# Nanobody mutations against a putative 3-methyladenine DNA glycosylase

The target is a putative 3-methyladenine DNA glycosylase from Sphingobacteriaceae.

Target sequence: MLDQLEHAKLPDGFYLREDVLLIARELLGKKLCTDVDGLFSSGIIVEVEAYMGPEDRGSHAYNNKRTNRNEVMYARGGVVYMYICYGIHDMLNIVTGAEGSSHAILIRALQPADGIPIMQSRRGITDLKKLCKGPGALAKAMGLVKLHNGISLQSDKIWIEENKDVSPENVVETARVGMNFEGIYKSIPWRFYIKGNPYISKK

Starting nanobody (VHH) binder, numbered sequentially along the chain: QLQLVESGGGLVQAGGSMRLSCAASGSISGDVMGWHRQAPGKQRELVAAIKDEKGYYDDSVKGRFTISRDNTKNTVYLQMNSLKVEDTAVYYCARLGYSWSNKEYWGQGTQVTVSS

Co-folded model of the target and the binder:
């Protein structure tokens, strides 16, 4: 049968797999899409970070912490977890795994794709390389705010589509940004980005 | 399906050394591999991890434990020196990123007992 999966929305089962590191790698090259206020925009995911629930000191869910802020992390995978960092930056996370897993993937950078003028207007800048360079920048460019917390990735507001796969030799695996503590999780290589891509937030 | 089998555990005197091995049934060369341990009444904790040739260590074992791998044998090692009674635990090899409820990516464990 000829495969008609040109830009199909990633199915629910994609997010329900237990391997948060595999899901994070596979998100590279996929297209993040938003339809906010009737305005469509999209970007290619070029940099992500994985957070493994209760074991991971870098996670909001470290040591089984469960608060009003992070409750969505414990939902069944396939929803977004939005939070505000430093009081001003909206941060987009993808919740994965079975209900209760508290695994999440932070989207750190996008290569702008569809709706570039819309993203430029939201950001107040024209430079394509700066539009979605960093978690706060991309959330603003895509029109994402804390109010979108908990929205399903099967919705018509926020979703991720198939696009081009990134082969393993083109993925850089390195330490996550901003781990201000000691121990194995400071340097463990759970940040993934497309090798040589000019849209990543940090090399 | 990947299978991981730990070996090398046993009884050792405090201050002694022991080497654990984790043999994989298939290639692990691209994976981040780790050693976890679980002492009686405690939560399972990651004590060492390896990506390519670089090891990462919990502070409790840094300087005493060394993780290494031989990709030609699909094997991960944990060299444990200057052992302490508090190192007594069941040690599990795992491919990181997988839940321990998914036994295809976790070993069955090997007991290490450190006596004073």
């Amino acid at each position: 049968m000829l495969d008609q999966l040109e830009h199909a929305k990633l199915p629910d089962g994609f997010y329900l797999r237990e391997d948060v590191l595999l899901i994070a790698r596979e998100l590279l090259g996929k297209k993040l899409c938003t339809d906010v206020d009737g305005l469509f925009s999209s970007g290619i995911i070029v940099e992500v970070e994985a957070y493994m629930g209760p074991e991971d000191r870098g996670s909001h869910a470290y040591n089984n912490k469960r608060t009003n802020r992070n409750e969505v992390m414990y939902a069944r995978g396939g929803v977004v977890y939005m939070y505000i960092c430093y009081g001003i930056h909206d941060m987009l996370n993808i919740v994965t795994g079975a209900e209760g897993s508290s695994h999440a993937i932070l989207i750190r950078a996008l290569q702008p794709a569809d709706g570039i003028p819309i993203m430029q207007s939201r950001r107040g800048i024209t430079d394509l390389k700066k539009l979605c360079k960093g978690p706060g920048a991309l959330a603003k460019a895509m029109g994402l705010v804390k109010l979108h917390n908990g929205i399903s990735l099967q919705s018509d507001k926020i979703w991720i589509e198939e696009n081009k796969d990134v082969s393993p030799e083109n993925v850089v695996e390195t330490a996550r940004v901003g781990m201000n503590f000691e121990g194995i999780y400071k340097s463990i290589p759970w940040r993934f980005y497309i090798k040589g891509n000019p849209y990543i937030s940090k090399k | 399906q990947l299978q991981l089998v730990e070996s090398g555990g046993g009884l050792v005197q405090a201050g002694g050394s022991m080497r654990l091995s984790c043999a994989a049934s298939g290639s692990i060369s691209g994976d981040v591999m780790g050693w976890h341990r679980q002492a009686p009444g405690k939560q399972r904790e990651l004590v060492a991890a390896i990506k390519d040739e670089k090891g990462y260590y919990d502070d409790s074992v840094k300087g005493r434990f060394t993780i290494s791998r031989d990709n030609t044998k699909n094997t991960v090692y944990l060299q444990m020196n200057s052992l302490k009674v508090e190192d007594t635990a069941v040690y599990y090899c795992a491919r990181l990123g997988y839940s321990w409820s998914n036994k295809e990516y976790w070993g069955q464990g090997t007991q290490v007992t450190v006596s004073s």

All structures and outcomes described here are computed predictions about the interface, not measurements.

## CDR3 and the margins of the interface

After W100->F in the binder's CDR3, is the nanobody predicted to attach better than before?

Yes, it is. The starting design has no reliable placement on the target, whereas the mutant settles with a backbone hydrogen bond from F100 to target E55. That bond does not use the ring, so the smaller side chain may simply let the loop fit. This mutant becomes the reference, the best design so far, on which new mutations are made.

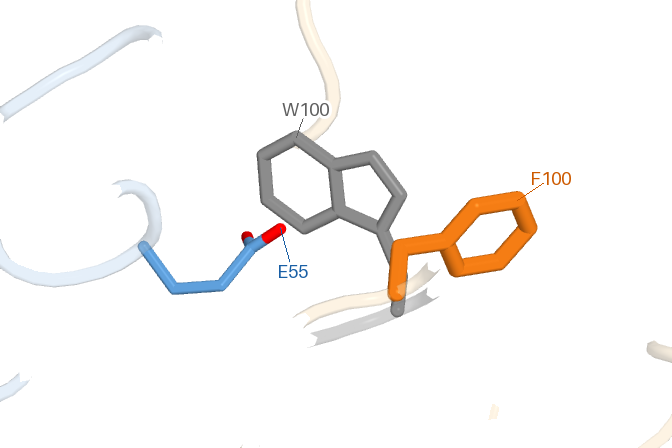
W100->F near target E55, with the old binder overlaid on the new pose, the old side chain gray, the new one orange and the target blue. In every panel, a dashed line is a polar contact in that particular model; the description keeps to bonds found in a majority of the models.

The E53->D mutant in CDR2 and the reference are predicted to bind about equally: true or false?

True. The mutation shortens the side chain and keeps its negative charge, and neither residue makes lasting contact with the target. The reference keeps E53.

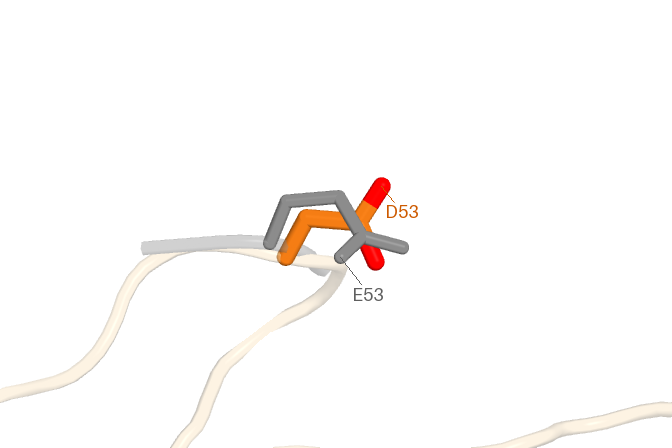
E53->D, with no target residue near enough to be drawn.

Is the S29->I mutant in CDR1 expected to bind worse?

No, about equally. Isoleucine offers more hydrophobic surface than serine, but neither engages the target steadily, so there is probably nothing to bury it against. S29 stays.

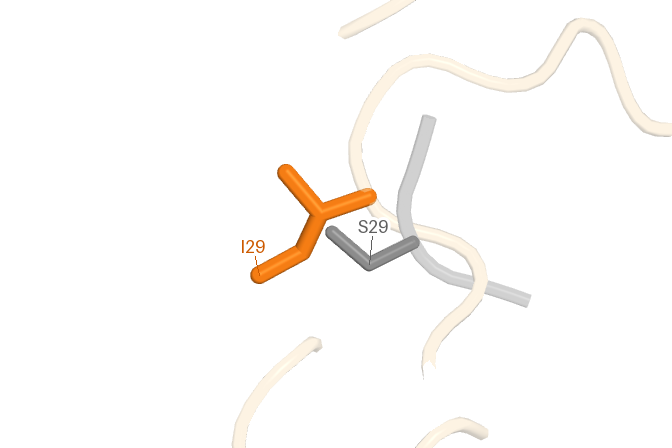
S29->I, with no target residue within drawing distance.

## CDR2 and the target's G183 to P189 stretch

Where does the Y56->L mutant land relative to the reference in predicted binding?

Far below it. Binder Y56 rests against target P189, and with leucine the nanobody has no dependable pose. Aromatic rings stack well on proline, so losing the flat ring is a plausible cause. Y56 is kept.

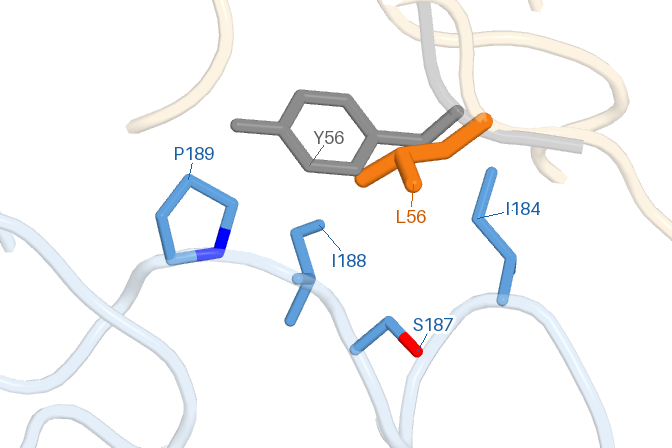
Y56->L beside target I184, S187, I188 and P189.

What is the predicted binding outcome of Y56->V?

A large reduction. The model again cannot place the binder with confidence. Valine is shorter still and probably cannot cover target P189 as tyrosine does, which suggests that hydrophobicity alone is not enough here. The mutation is dropped.

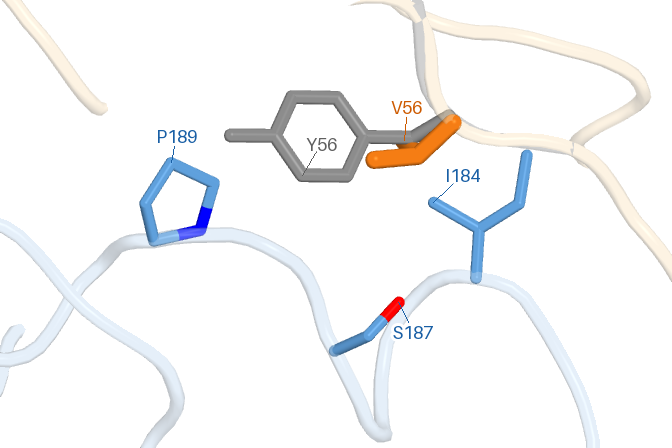
Y56->V overlaid on the reference pose, with target I184, S187 and P189.

Does D58->F, also in CDR2, leave predicted binding intact?

No, it impairs it severely. Binder D58 only grazes target G183 and I184, yet the mutant has no settled position on the target. A bulky nonpolar ring may fit poorly where a small acid approaches the target chain. The reference is unchanged.

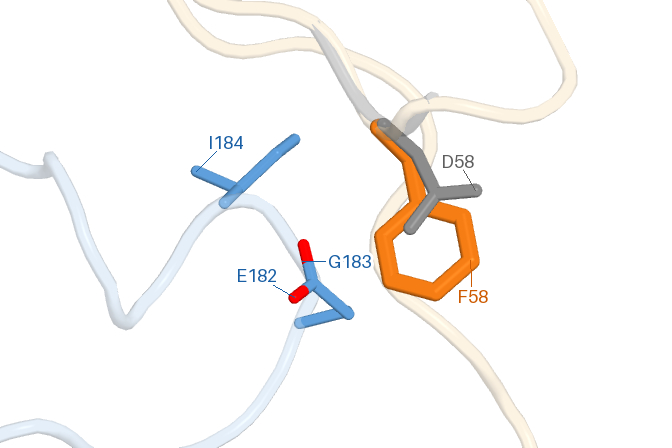
D58->F overlaid on the reference pose, with target E182, G183 and I184.

## CDR3, CDR1 and the surface around target L21 and W190

With G97->Y and Y98->R together in CDR3, is the binder expected to attach better?

No, far less well. In the reference, the backbone of G97 hydrogen-bonds to target H103, while Y98 brushes target E18, D19 and E55. Arginine might seem suited to those acids, but the double mutant finds no reliable pose. Neither mutation can be blamed individually, and both are discarded.

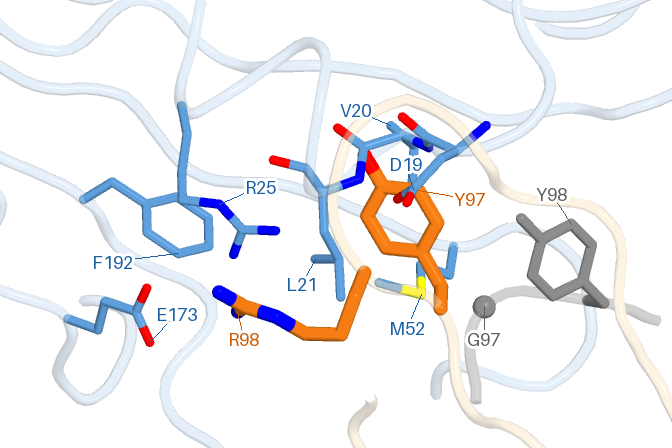
G97->Y and Y98->R overlaid on the reference pose, with target residues including D19, V20, L21, R25 and M52.

The G97->T mutant matches the reference in predicted binding: true or false?

False; it is predicted to bind far worse. Threonine alone is enough to unsettle the pose in which G97 bonds to target H103. Both mutants lacking this glycine fare badly, so the loop may need its small size or its backbone flexibility. G97 stays.

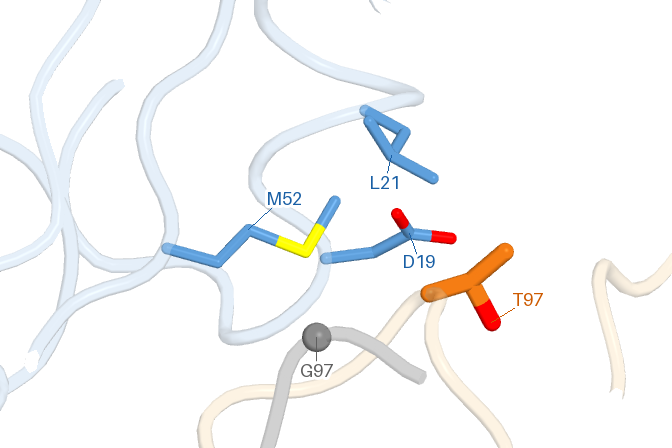
G97->T overlaid on the reference pose, with target D19, L21 and M52.

Is a mutant carrying V32->M in CDR1 and F100->P in CDR3 predicted to bind worse?

No, better. Binder V32 hardly reaches target L21 and W190, whereas the longer, flexible M32 lies against the hydrophobic group of I188, P189 and W190. Binder P100 sits against target E55, replacing the backbone hydrogen bond made by F100.

Elsewhere, binder H36 gains a hydrogen bond to target E55, binder Q43 to target N63, and binder D59 to the backbone of target G183, while binder W106 loses its packing with E55. Fuller hydrophobic contact and a stiffer CDR3 could each contribute, but their effects cannot be separated. Both mutations enter the reference.

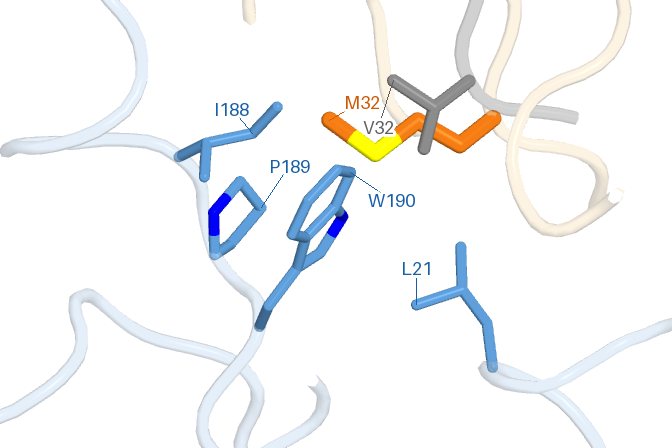
V32->M with target L21, I188, P189 and W190.

Where does the model place M32->E relative to this new reference?

Far below it. Binder E32 forms a salt bridge with target R25 and a hydrogen bond to W190, but it gives up methionine's packing on I188, P189 and W190 and approaches the like charge of target E173. Lost packing and repulsion probably outweigh the new polar bonds. M32 is retained.

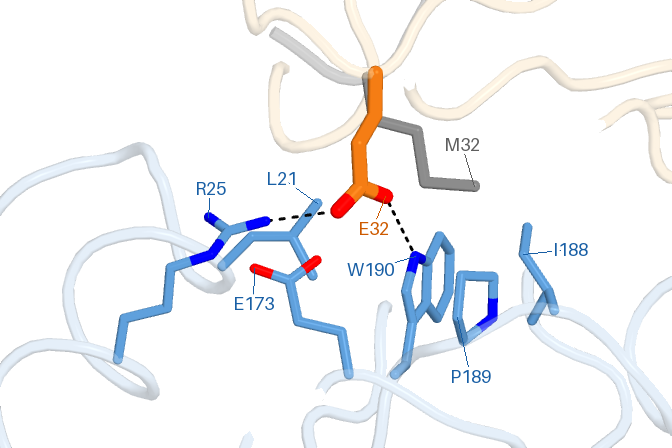
M32->E with target L21, R25, E173, I188, P189 and W190.

## CDR2 and the helix at target I184

What does Y56->R do to predicted binding?

It reduces it greatly. In the current reference, Y56 lies across target I184, S187, I188 and P189, and with arginine no convincing pose emerges. A flexible, charged side chain seems a poor match for this largely nonpolar surface and, like leucine and valine, it lacks the aromatic ring. Y56 remains.

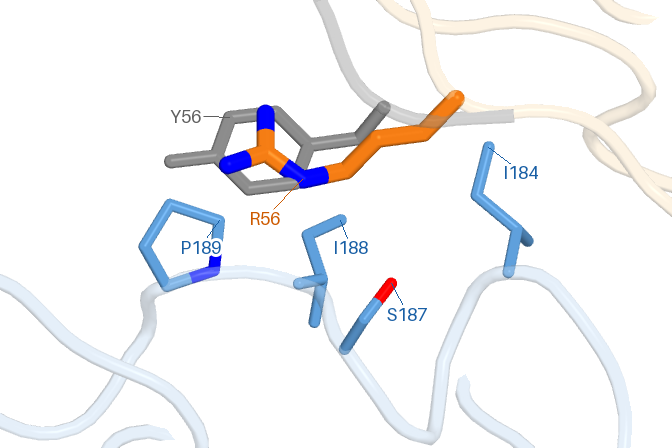
Y56->R beside target I184, S187, I188 and P189.

Does the CDR2 pair A49->Y and Y56->L leave modelled binding intact?

No, it damages it badly. Binder A49 lightly touches target I184 and I188, on the same patch that Y56 covers, and the double mutant cannot be placed reliably. Y56->L was already very harmful in an earlier reference, so a tyrosine at 49 evidently fails to rescue it, though its own effect is unknown. Neither mutation is kept.

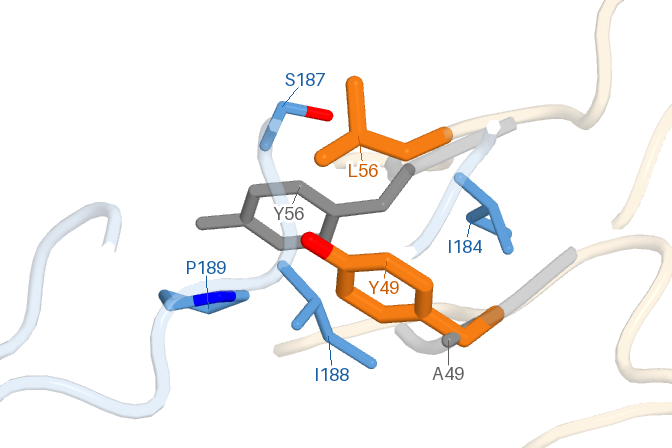
A49->Y and Y56->L with target I184, S187, I188 and P189.

After D58->E, is the binder predicted to attach better than before?

Yes, it is. Binder D58 already leans on target I184 in this reference. E58 keeps that packing and adds a hydrogen bond to the I184 backbone, probably because its extra methylene brings the carboxylate within reach. The gain comes even though binder D59 loses its bond to the backbone of target G183. E58 joins the reference.

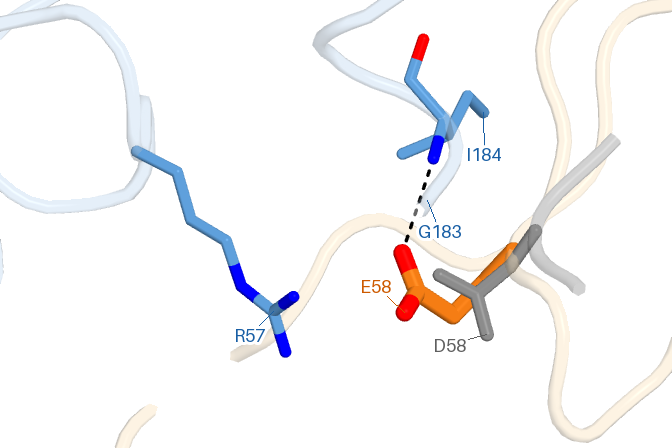
D58->E with target R57, G183 and I184.

## Contacts with target W190, I184 and E18

A mutant with M32->Y in CDR1 and L96->R in CDR3 is expected to bind about as well as the reference: true or false?

False; it is expected to bind far worse. Binder Y32 touches target L21 and P189 but loses methionine's contacts with I188 and W190. Binder L96 also rests on W190, whereas R96 lies against target M52 and forms a salt bridge with E55.

Along CDR3, G97 loses a backbone-to-backbone hydrogen bond with target V20 and Y98 loses its packing on target E18 and D19, although N102 gains contact with target R17. Uncovering W190 and disturbing the loop may explain the drop, but neither mutation is tested alone. Both are rejected.

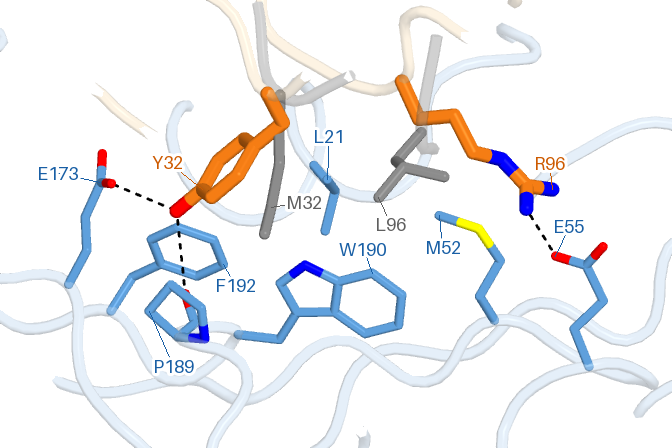
M32->Y and L96->R with target residues including L21, M52, E55, P189 and W190.

Is the E58->M mutant predicted to bind worse?

Yes, far worse, and it has no trustworthy pose. Methionine is about as long as glutamate but lacks the carboxylate that can bond to the backbone of target I184. Length alone therefore seems insufficient, and E58 stays.

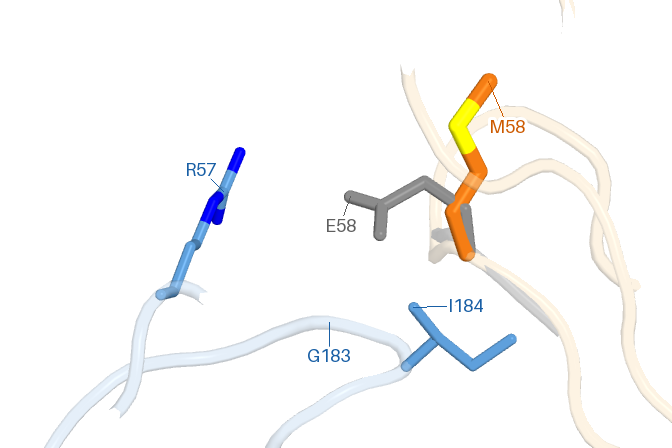
E58->M overlaid on the reference pose, with target R57, G183 and I184.

Where does E58->I fall relative to the reference in computed binding?

Far below it. Isoleucine might look like a natural partner for target I184, which E58 both touches and bonds to, but the binder's placement becomes uncertain. Together with phenylalanine and methionine, this points to a need for a polar, probably acidic, tip. The mutation is set aside.

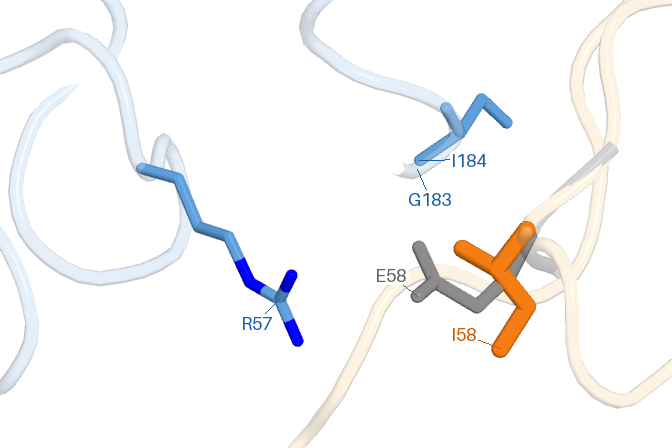
E58->I overlaid on the reference pose, with target R57, G183 and I184.

What is the predicted outcome of combining Y57->L in CDR2 with Y105->H in CDR3?

No meaningful shift. Binder residue 57 only skims target I184, whether tyrosine or leucine. H105 keeps the hydrogen bond that Y105 makes to target E18 but loses the accompanying packing. The bond may be the more useful contact, though the mutations could also offset each other. The reference keeps both tyrosines.

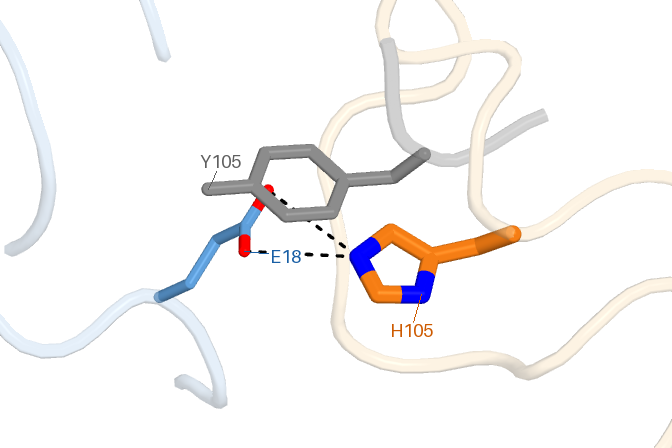
Y105->H beside target E18.

Does Y57->V leave predicted binding intact?

No, it impairs it. V57 makes the same glancing contact with target I184 as tyrosine. Binder E58 and D59 even gain packing against target G183, and D59 regains its bond to that residue's backbone, so the contacts do not explain the loss. Y57 is kept.

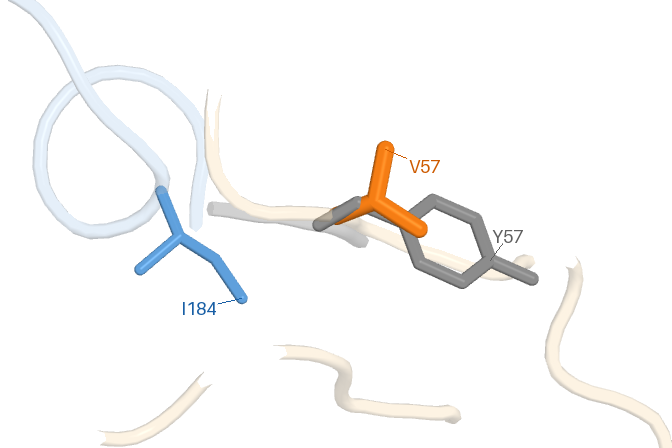
Y57->V beside target I184.

## The interface as a whole

The best design carries V32->M, D58->E and W100->P, the last reached by way of phenylalanine. It is predicted to bind far better than the starting nanobody, with moderate confidence in the modelled interface.

Its sequence is: QLQLVESGGGLVQAGGSMRLSCAASGSISGDMMGWHRQAPGKQRELVAAIKDEKGYYEDSVKGRFTISRDNTKNTVYLQMNSLKVEDTAVYYCARLGYSPSNKEYWGQGTQVTVSS

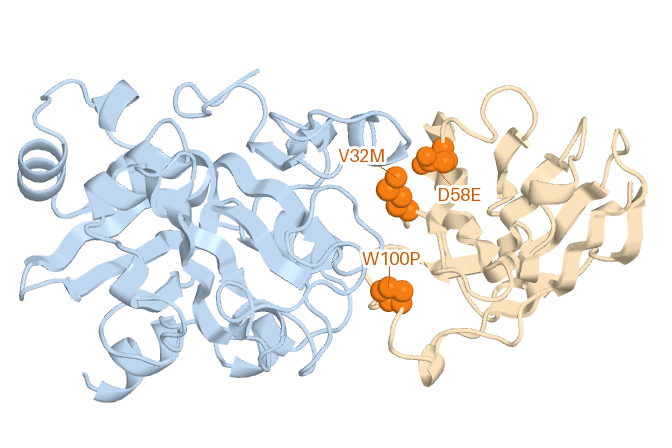
The whole final complex, with the target pale blue, the binder pale orange and the side chains that differ from the start as orange spheres.

The predictions favor a binder that covers the target's largely hydrophobic stretch from I184 to W190. That means an aromatic Y56 across I184, S187, I188 and P189, a flexible nonpolar M32 against I188, P189 and W190, and L96 on W190. At binder position 58 they favor glutamate, which reaches the backbone of target I184. Framework L46 adds packing on target I184 and Y185, and binder H36 and K51 pair with target E55 and E173 respectively, though these positions are untested.

In CDR3, the favored arrangement keeps G97 bonded to the backbone of target V20, Y98 against target E18 and D19, and a hydrogen-bonding side chain at 105 facing target E18. Binder P100 rests on target P54 in the final model, but its benefit is not isolated from that of M32.

The predictions disfavor aliphatic or charged replacements for Y56, nonpolar residues at 58, added bulk at 97, an acid at 32 and valine at 57. They also argue against trading the packing around target W190 for a salt bridge.